Target, a bacterial PadR family transcriptional regulator: MAQTFLDNWVTQVRKGLLELSILNAIRPGRRYGYDIVKSLRAMEGLVISEGTIYPILSRFRREGLVEATIEPSPDGPARRYYALTPAGVGLLRRMNAYWEQVKRGLDSTVEKENMP

Starting binder, a 122-residue nanobody (VHH): EVQLVESGGGLVQPGGSLTLSCAASGFTFSDYFIAWYRQAPGKKRELVAGIDEEGIIVYADSVKGRFTISRDNAKNSVYLQMNSLRAEDTAVYYCAAQNLSPPSASRPPIYWGQGTLVTVSS

A model of the two together, with the target as the first chain:
């Protein structure tokens, strides 16, 4: 019972954080898709597969939050690059602000519980 | 067994037109970036045009305004309409398929067709 609850809760937290993490990974500028995957794999506490990341990027494209461009290379594999649209930038800023509010609220609750 | 079969190559005069077709099988066509490459004698193979699974298109600068790529997912086919052909467009044209969203760190291979010859000459 308690382990099933924890497993489900962790799953839901990871799902919510994954989308925020993907948008933040694109924020510095135009990014090659594989470089986005590499940066997300480096994040502690998130178990992320390429099979999860690319469908989310596709949905973000359809929703107007990211855009993609393709660059050819001579006789080699083409690369697809992603960037936030203006709408995506605006949304991400509000998502980060909300996440900061949640972090502060939770930390305050934990600090009160631990006070002598 | 992945197969890409090009057709529509031939001899054409400068200023003429050709349509190349690429019929694909053996993979989920709608998930792939499909592109035309060309290789002239003594030159490196180069990308001419490509179209991804959601319709994003890229053209080489040398063909912009003259060539048009399109795809028909129902027919597992990609087309290259070539207008205003020039002698420098003479090459073997290859259809290629590439997954731009690979499921692992390893880069999947590019699948290649056998090529179709386009000759632009008087």
């Amino acid at each position: 019972m308690a382990q099933t609850f924890l497993d489900n809760w962790v799953t839901q937290v990871r799902k919510g954080l994954l989308e925020l993490s993907i948008l933040n990974a694109i924020r510095p500028g135009r990014r090659y898709g594989y470089d986005i995957v590499k940066s997300l794999r480096a994040m502690e506490g998130l178990v992320i597969s390429e099979g999860t990341i690319y469908p989310i990027l596709s949905r973000f494209r359809r929703e107007g939050l990211v855009e993609a461009t393709i660059e050819p290379s001579p006789d080699g594999p083409a690369r697809r690059y992603y960037a936030l649209t203006p709408a995506g930038v605006g949304l991400l800023r509000r998502m980060n602000a909300y996440w900061e509010q949640v972090k502060r609220g939770l930390d305050s609750t934990v600090e009160k519980e631990n006070m002598p | 067994e992945v197969q890409l079969v090009e057709s529509g190559g031939g001899l054409v005069q400068p200023g003429g037109s050709l349509t190349l077709s690429c019929a694909a099988s053996g993979f989920t066509f709608s998930d792939y970036f499909i592109a035309w490459y060309r290789q002239a004698p003594g030159k490196k193979r180069e990308l001419v045009a490509g179209i991804d699974e959601e319709g994003i298109i890229v053209y080489a600068d040398s063909v912009k305004g003259r060539f048009t790529i399109s795809r028909d997912n129902a027919k597992n086919s990609v087309y290259l309409q070539m207008n205003s052909l020039r002698a420098e467009d003479t090459a073997v044209y290859y259809c290629a398929a590439q997954n731009l969203s690979p499921p692992s760190a390893s880069r999947p291979p590019i699948y290649w067709g056998q090529g179709t010859l386009v000759t632009v000459s008087s």

Residues are numbered sequentially along each chain, not by an antibody scheme. None of these binders has been made or tested; the structures and binding effects are all predictions.

The site has a charged part and a nonpolar part. Target Arg61, Arg62 and Arg80 form a basic patch that faces the binder's acidic CDR2 run of Asp52, Glu53 and Glu54. Beside it, target Ile70 is covered by binder Phe33, Ile56, Val58 and Leu100, and the binder's framework Leu47 rests on target Pro72. CDR3 reaches target Tyr34, Glu50 and Tyr54 on the helices, and Pro77 and Ala78 on a loop. Each mutant is made from the baseline, the best design so far, which is initially the starting nanobody.

Pro103→Asn, in CDR3, versus the baseline: the two are predicted to bind about the same. Proline only grazes target Glu50, whereas asparagine lies against it and hydrogen-bonds to its backbone. The new bond may only repay the cost of stripping water from the amide and loosening the loop. Pro103 stays.

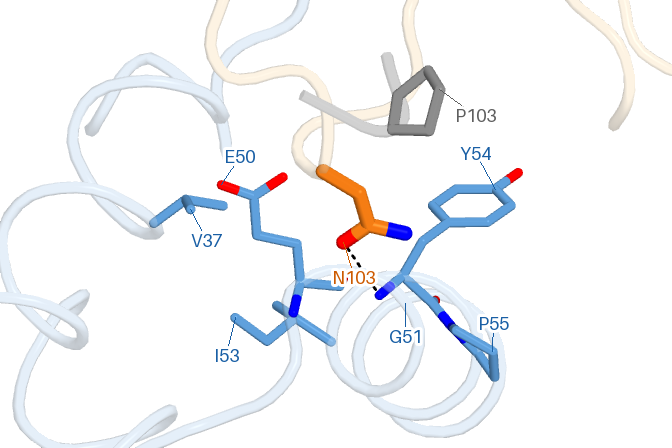
Pro103→Asn near target Glu50 and Tyr54, with the old binder laid onto the new pose, the old side chain gray, the new one orange and target residues blue. Dashes in these pictures mark polar contacts in a single prediction; the text goes by what most predictions agree on, which may be fewer bonds.

Checked in silico, Ser101→Asn in CDR3 looks like an upgrade. Both side chains sit against target Tyr54 and hydrogen-bond to target Arg80. The gains appear elsewhere: the backbone of binder Pro102 now bonds to target Tyr54, and binder Arg107 meets target Pro77. The longer amide plausibly keeps the link to the arginine while letting the loop settle better. This mutant becomes the baseline.

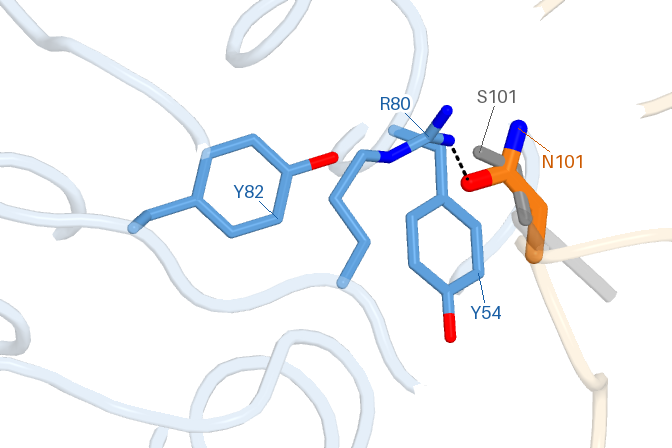
Ser101→Asn with target Tyr54, Arg80 and Tyr82.

The CDR2 double mutant Glu53→Tyr and Ile56→Arg behaves in the model as a severely compromised binder. In the baseline, Glu53 forms a salt bridge with target Arg80, and Ile56 lies on target Arg61, Ala68 and Ile70. The mutant cannot be placed reliably, so its contacts are unknown. Removing an acid and adding a cation beside a basic patch could both hurt, but their effects cannot be separated. Neither is kept.

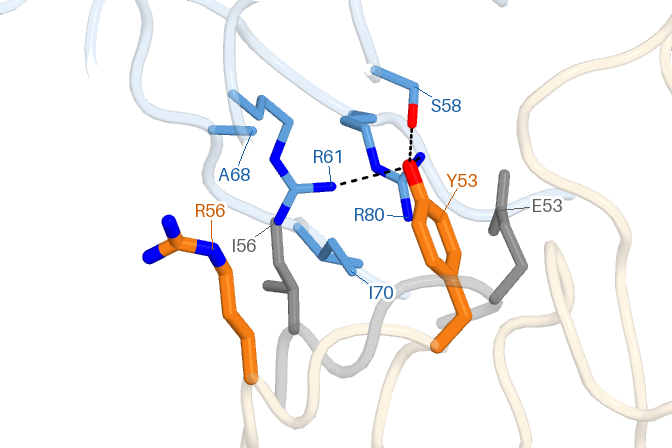
Glu53→Tyr and Ile56→Arg with target Arg61, Ile70 and Arg80.

With Arg107→Lys in CDR3, the computed affinity seems about the same as the baseline's. Lysine keeps the contact with target Pro77 and no longer holds a positive charge close to target Arg79. That repulsion apparently costs little, and Arg107 remains.

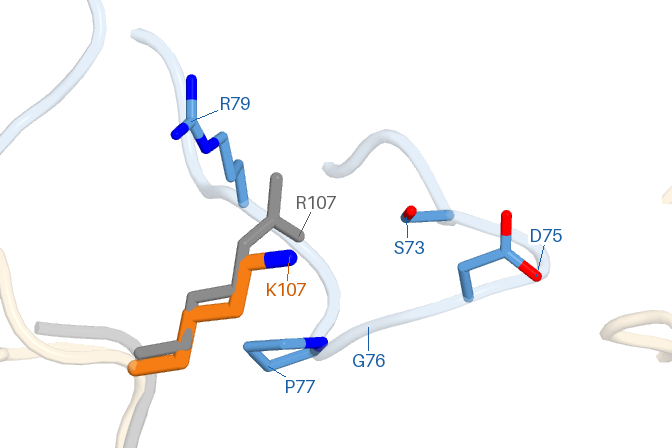
Arg107→Lys beside target Pro77 and Arg79.

Think of Ser104→Leu, in CDR3, as a neutral mutation for predicted binding. Serine just brushes target Tyr34. Leucine spreads over target Tyr34, Val37, Lys38, Arg41 and Glu50, with a backbone hydrogen bond to the last. However, binder Ala105 loses its backbone bond to target Tyr34, and binder Arg107 leaves target Pro77. Gains at one point in the loop may be offset by losses at others, and the baseline is unchanged.

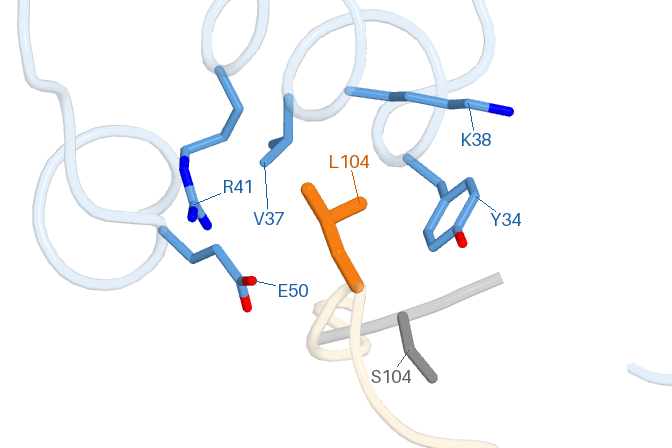
Ser104→Leu with target Tyr34, Val37, Lys38, Arg41 and Glu50.

Ala105→Pro, also in CDR3, is neutral for modelled binding. Alanine's backbone hydrogen bond to target Tyr34 gives way to packing of the proline ring on that residue, and binder Arg107 is no longer close to target Arg79. This looks like an even trade, so Ala105 stays.

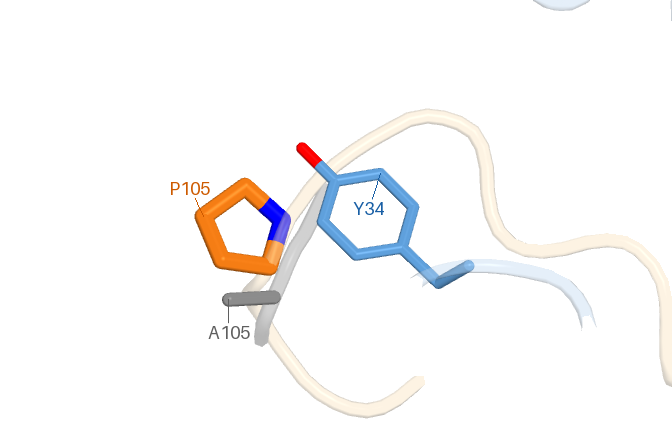
Ala105→Pro beside target Tyr34.

Val58→Ile in CDR2 with Pro108→Asn in CDR3, versus the baseline: the mutant is predicted to bind tighter. Binder position 58 still lies on target Ile70, and position 108 still only skims target Pro77. Binder Arg107 loses both its contact with target Pro77 and its nearness to target Arg79. An extra carbon may improve the nonpolar fit, or removing proline may relax CDR3; the contacts do not decide between these. Both mutations enter the baseline.

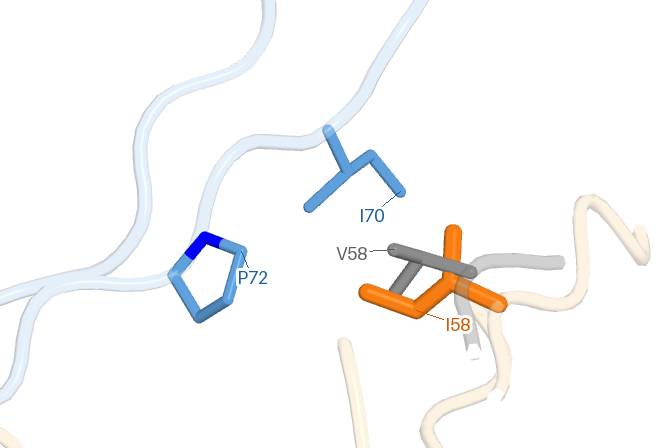
Val58→Ile with target Ile70 and Pro72.

In silico, the CDR3 pair Leu100→Phe and Ala105→Glu looks like a downgrade. Phenylalanine keeps leucine's contacts with target Ile70, Ala78 and Arg80 and adds Arg79. Glutamate exchanges alanine's packing on target Tyr34 for a salt bridge to target Arg41, but comes close to the like charge of target Glu50. Binder Glu54 loses its bridge to target Arg62, and binder Pro102 loses its hold on target Tyr34 and Tyr54. Either the bulky ring or the new charge could be displacing these residues. Both mutations are dropped.

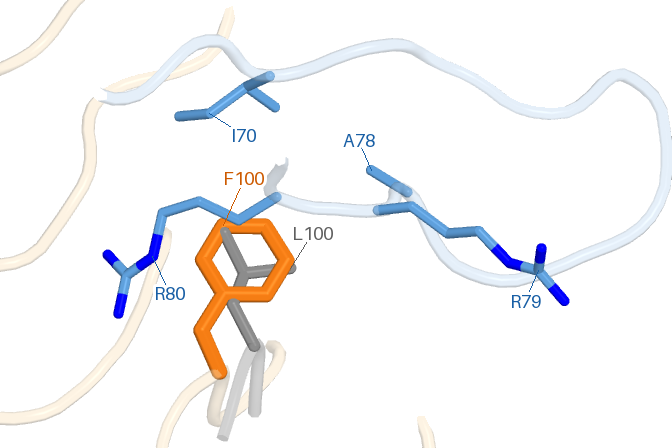
Leu100→Phe with target Ile70, Ala78, Arg79 and Arg80.

The CDR2 mutant Ile56→Leu behaves as an improved binder in the prediction. Isoleucine touches target Arg61 and Ile70, while leucine lies along the target strand at Ala68, Thr69 and Ile70. The two are equal in size, so the benefit probably comes from shape: branching farther from the backbone may fit the strand better. Leu56 is carried forward.

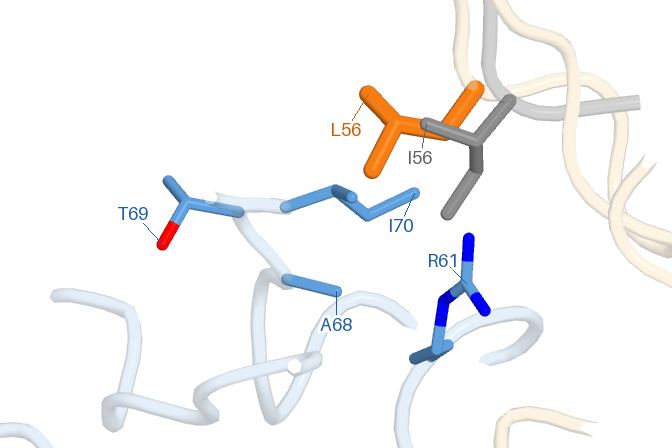
Ile56→Leu with target Arg61, Ala68, Thr69 and Ile70.

With Ile58→Leu in CDR2 and Asn101→Phe in CDR3, the predicted affinity appears far lower than the baseline's. Leucine keeps target Ile70 and adds Pro72. Phenylalanine still lies against target Tyr54 and makes a backbone hydrogen bond to it, but cannot replace asparagine's bond to target Arg80. Binder Pro102 also loses its packing on target Tyr34 and its bond to target Tyr54. The lost polar links are a plausible cause, though this mutant alone cannot assign blame. The baseline stands.

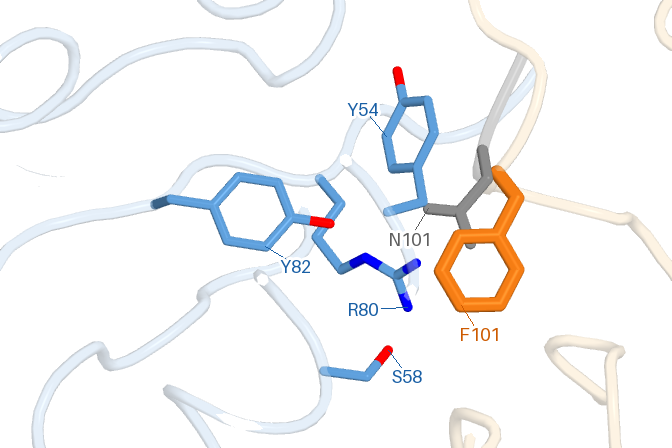
Asn101→Phe with target Tyr54, Ser58, Arg80 and Tyr82.

Asn108→Met in CDR3 can be thought of as neutral for computed binding. Either side chain hardly reaches target Pro77, which may be why its chemistry matters so little. A new backbone hydrogen bond from binder Pro103 to target Arg41 brings no clear benefit, and Asn108 is retained.

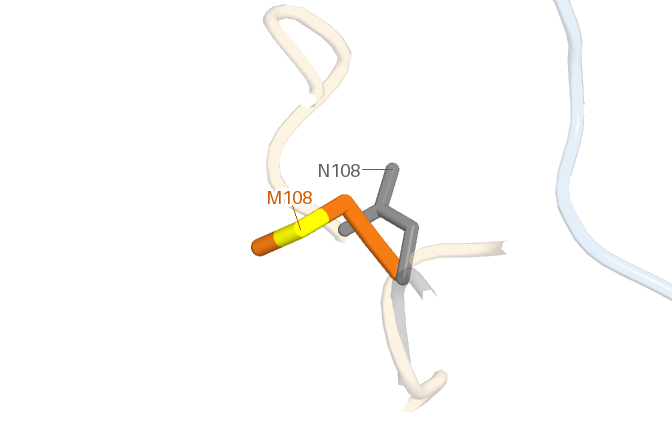
Asn108→Met, with no target residue close enough to draw.

Arg107→Glu in CDR3 is predicted to be neutral for binding. In the present baseline the arginine has no lasting contact with the target, and glutamate finds none either. An acid presumably needs to sit near a partner to profit from the target's arginines. The mutation is not kept.

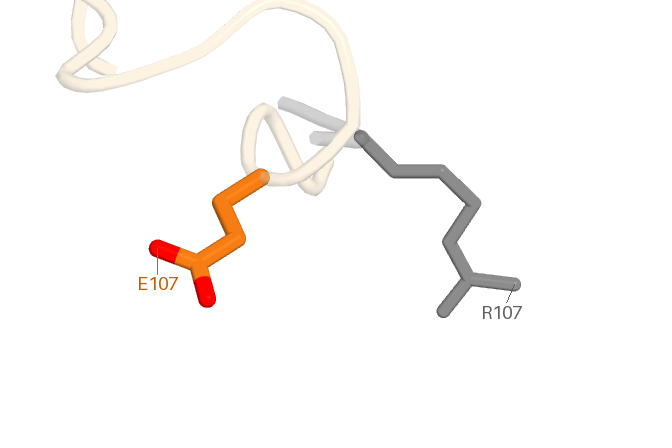
Arg107→Glu, with no target residue within drawing distance.

Ile110→Val, late in CDR3, versus the baseline: they are expected to bind about equally. Both residues rest on target Pro77, so the smaller side chain seems sufficient for this contact. Ile110 stays.

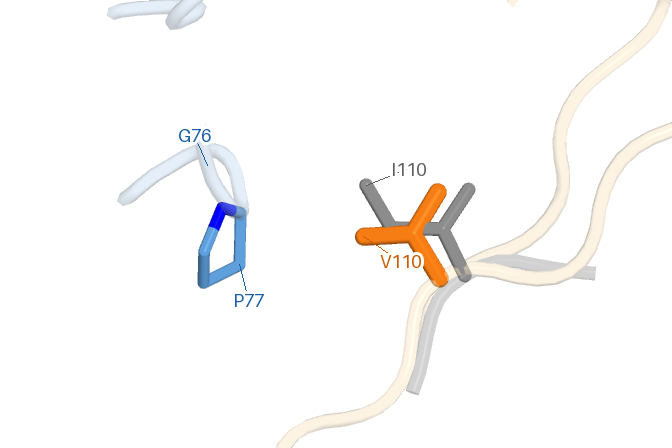
Ile110→Val beside target Gly76 and Pro77.

Checked by computation, Pro103→Lys in CDR3 looks like a wash. Proline lies against target Glu50 in this baseline, and lysine does the same without forming a salt bridge. Its flexible amine may be as well served by water as by the acid. Pro103 is retained.

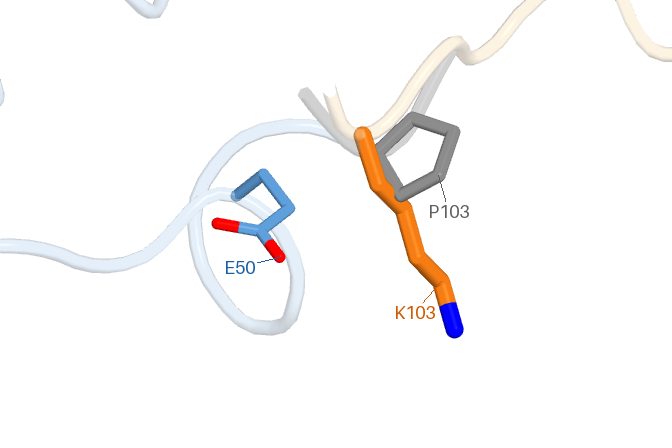
Pro103→Lys beside target Glu50.

The CDR2 mutant Asp52→Ile behaves in the model as a much poorer binder. Isoleucine preserves the packing on target Ile70 but gives up aspartate's salt bridges to target Arg61 and Arg80. The neighbours shift too: binder Glu53 switches from target Arg80 to Arg61, and binder Glu54 loses its hydrogen bond to target Ser58 and its packing on Arg61. A new contact between binder Ile58 and target Pro72 does not compensate. Asp52 appears to organize the whole charged network, and it stays.

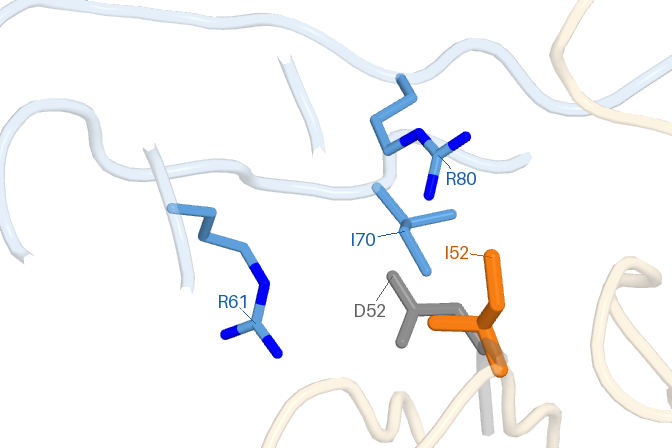
Asp52→Ile with target Arg61, Ile70 and Arg80.

For Ile58→Leu alone, in CDR2, the modelled affinity seems to match the baseline's. Leucine again keeps target Ile70 and adds Pro72. Since this mutation is tolerated on the same baseline, the large drop in the earlier double mutant points to Asn101→Phe, alone or through the combination. Ile58 remains.

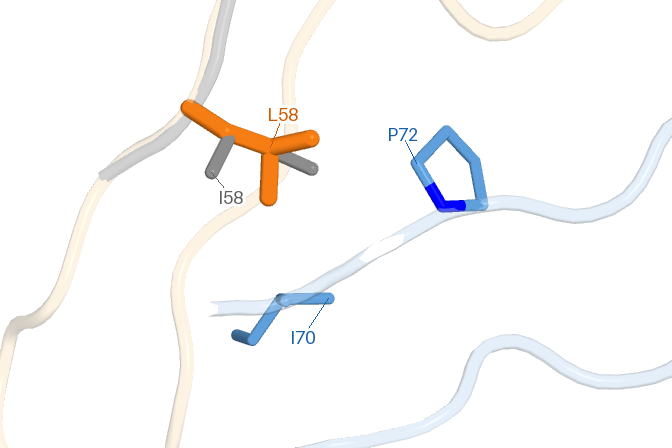
Ile58→Leu with target Ile70 and Pro72.

Think of Leu100→Met, in CDR3, as leaving predicted binding about where it is. Methionine holds on to target Ile70 and Arg80 and swaps Ala78 for Arg79. A flexible nonpolar chain of similar size seems to do the same job, and Leu100 is kept.

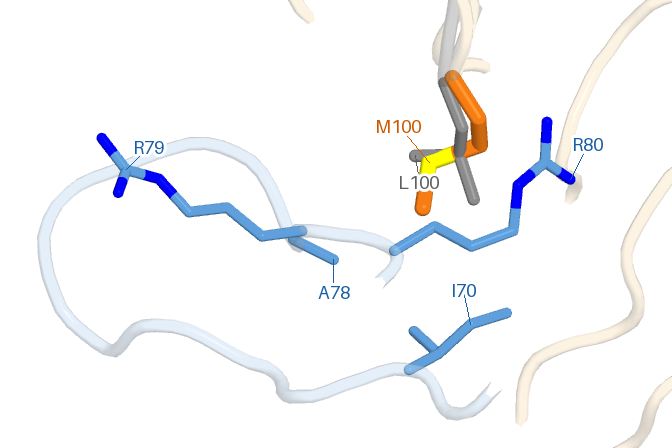
Leu100→Met with target Ile70, Ala78, Arg79 and Arg80.

Gln98→Leu, early in CDR3, is neutral for computed binding. Leucine covers target Pro77 and Ala78 as glutamine does, but lacks its hydrogen bond to the Ala78 backbone. Either that bond is worth little or nonpolar burial makes up for it. The baseline keeps Gln98.

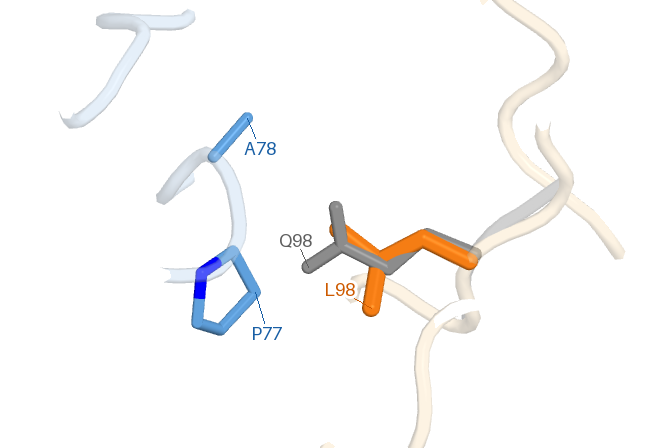
Gln98→Leu beside target Pro77 and Ala78.

The best design overall carries Ile56→Leu, Val58→Ile, Ser101→Asn and Pro108→Asn. It is predicted to be a far better binder than the starting nanobody, and its interface is modelled with confidence.

Final binder: EVQLVESGGGLVQPGGSLTLSCAASGFTFSDYFIAWYRQAPGKKRELVAGIDEEGLIIYADSVKGRFTISRDNAKNSVYLQMNSLRAEDTAVYYCAAQNLNPPSASRNPIYWGQGTLVTVSS

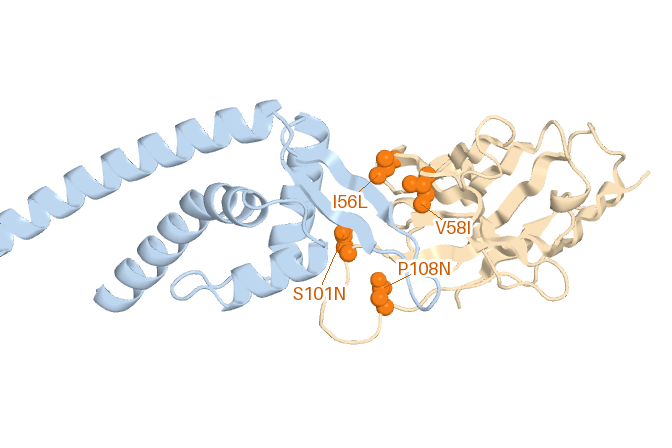
The final complex, with the target pale blue, the binder pale orange and the side chains that differ from the start as orange spheres.

Against this target, the predictions favor an acidic CDR2 facing target Arg61, Arg62 and Arg80. The evidence is most direct for binder Asp52, with Glu53 and Glu54 completing the network. Around target Ile70 they favor medium-sized aliphatic side chains on the binder: leucine over isoleucine at 56, isoleucine or leucine at 58, and leucine or methionine at 100. At binder position 101 they favor a compact polar residue that hydrogen-bonds to target Arg80, with asparagine the best of those tried, and Pro102 next to it seated against target Tyr34 and Tyr54.

Binder positions 98, 103, 104, 105, 107, 108 and 110 accept the single mutations tried with little predicted change, even where contacts are added. The predictions argue against a hydrophobic replacement for Asp52 and, less directly, an aromatic ring at 101. They also disfavor Tyr53 with Arg56, and Phe100 with Glu105, each judged only as a pair. In general, they favor refining the nonpolar fit while leaving the polar links to the target's arginines intact.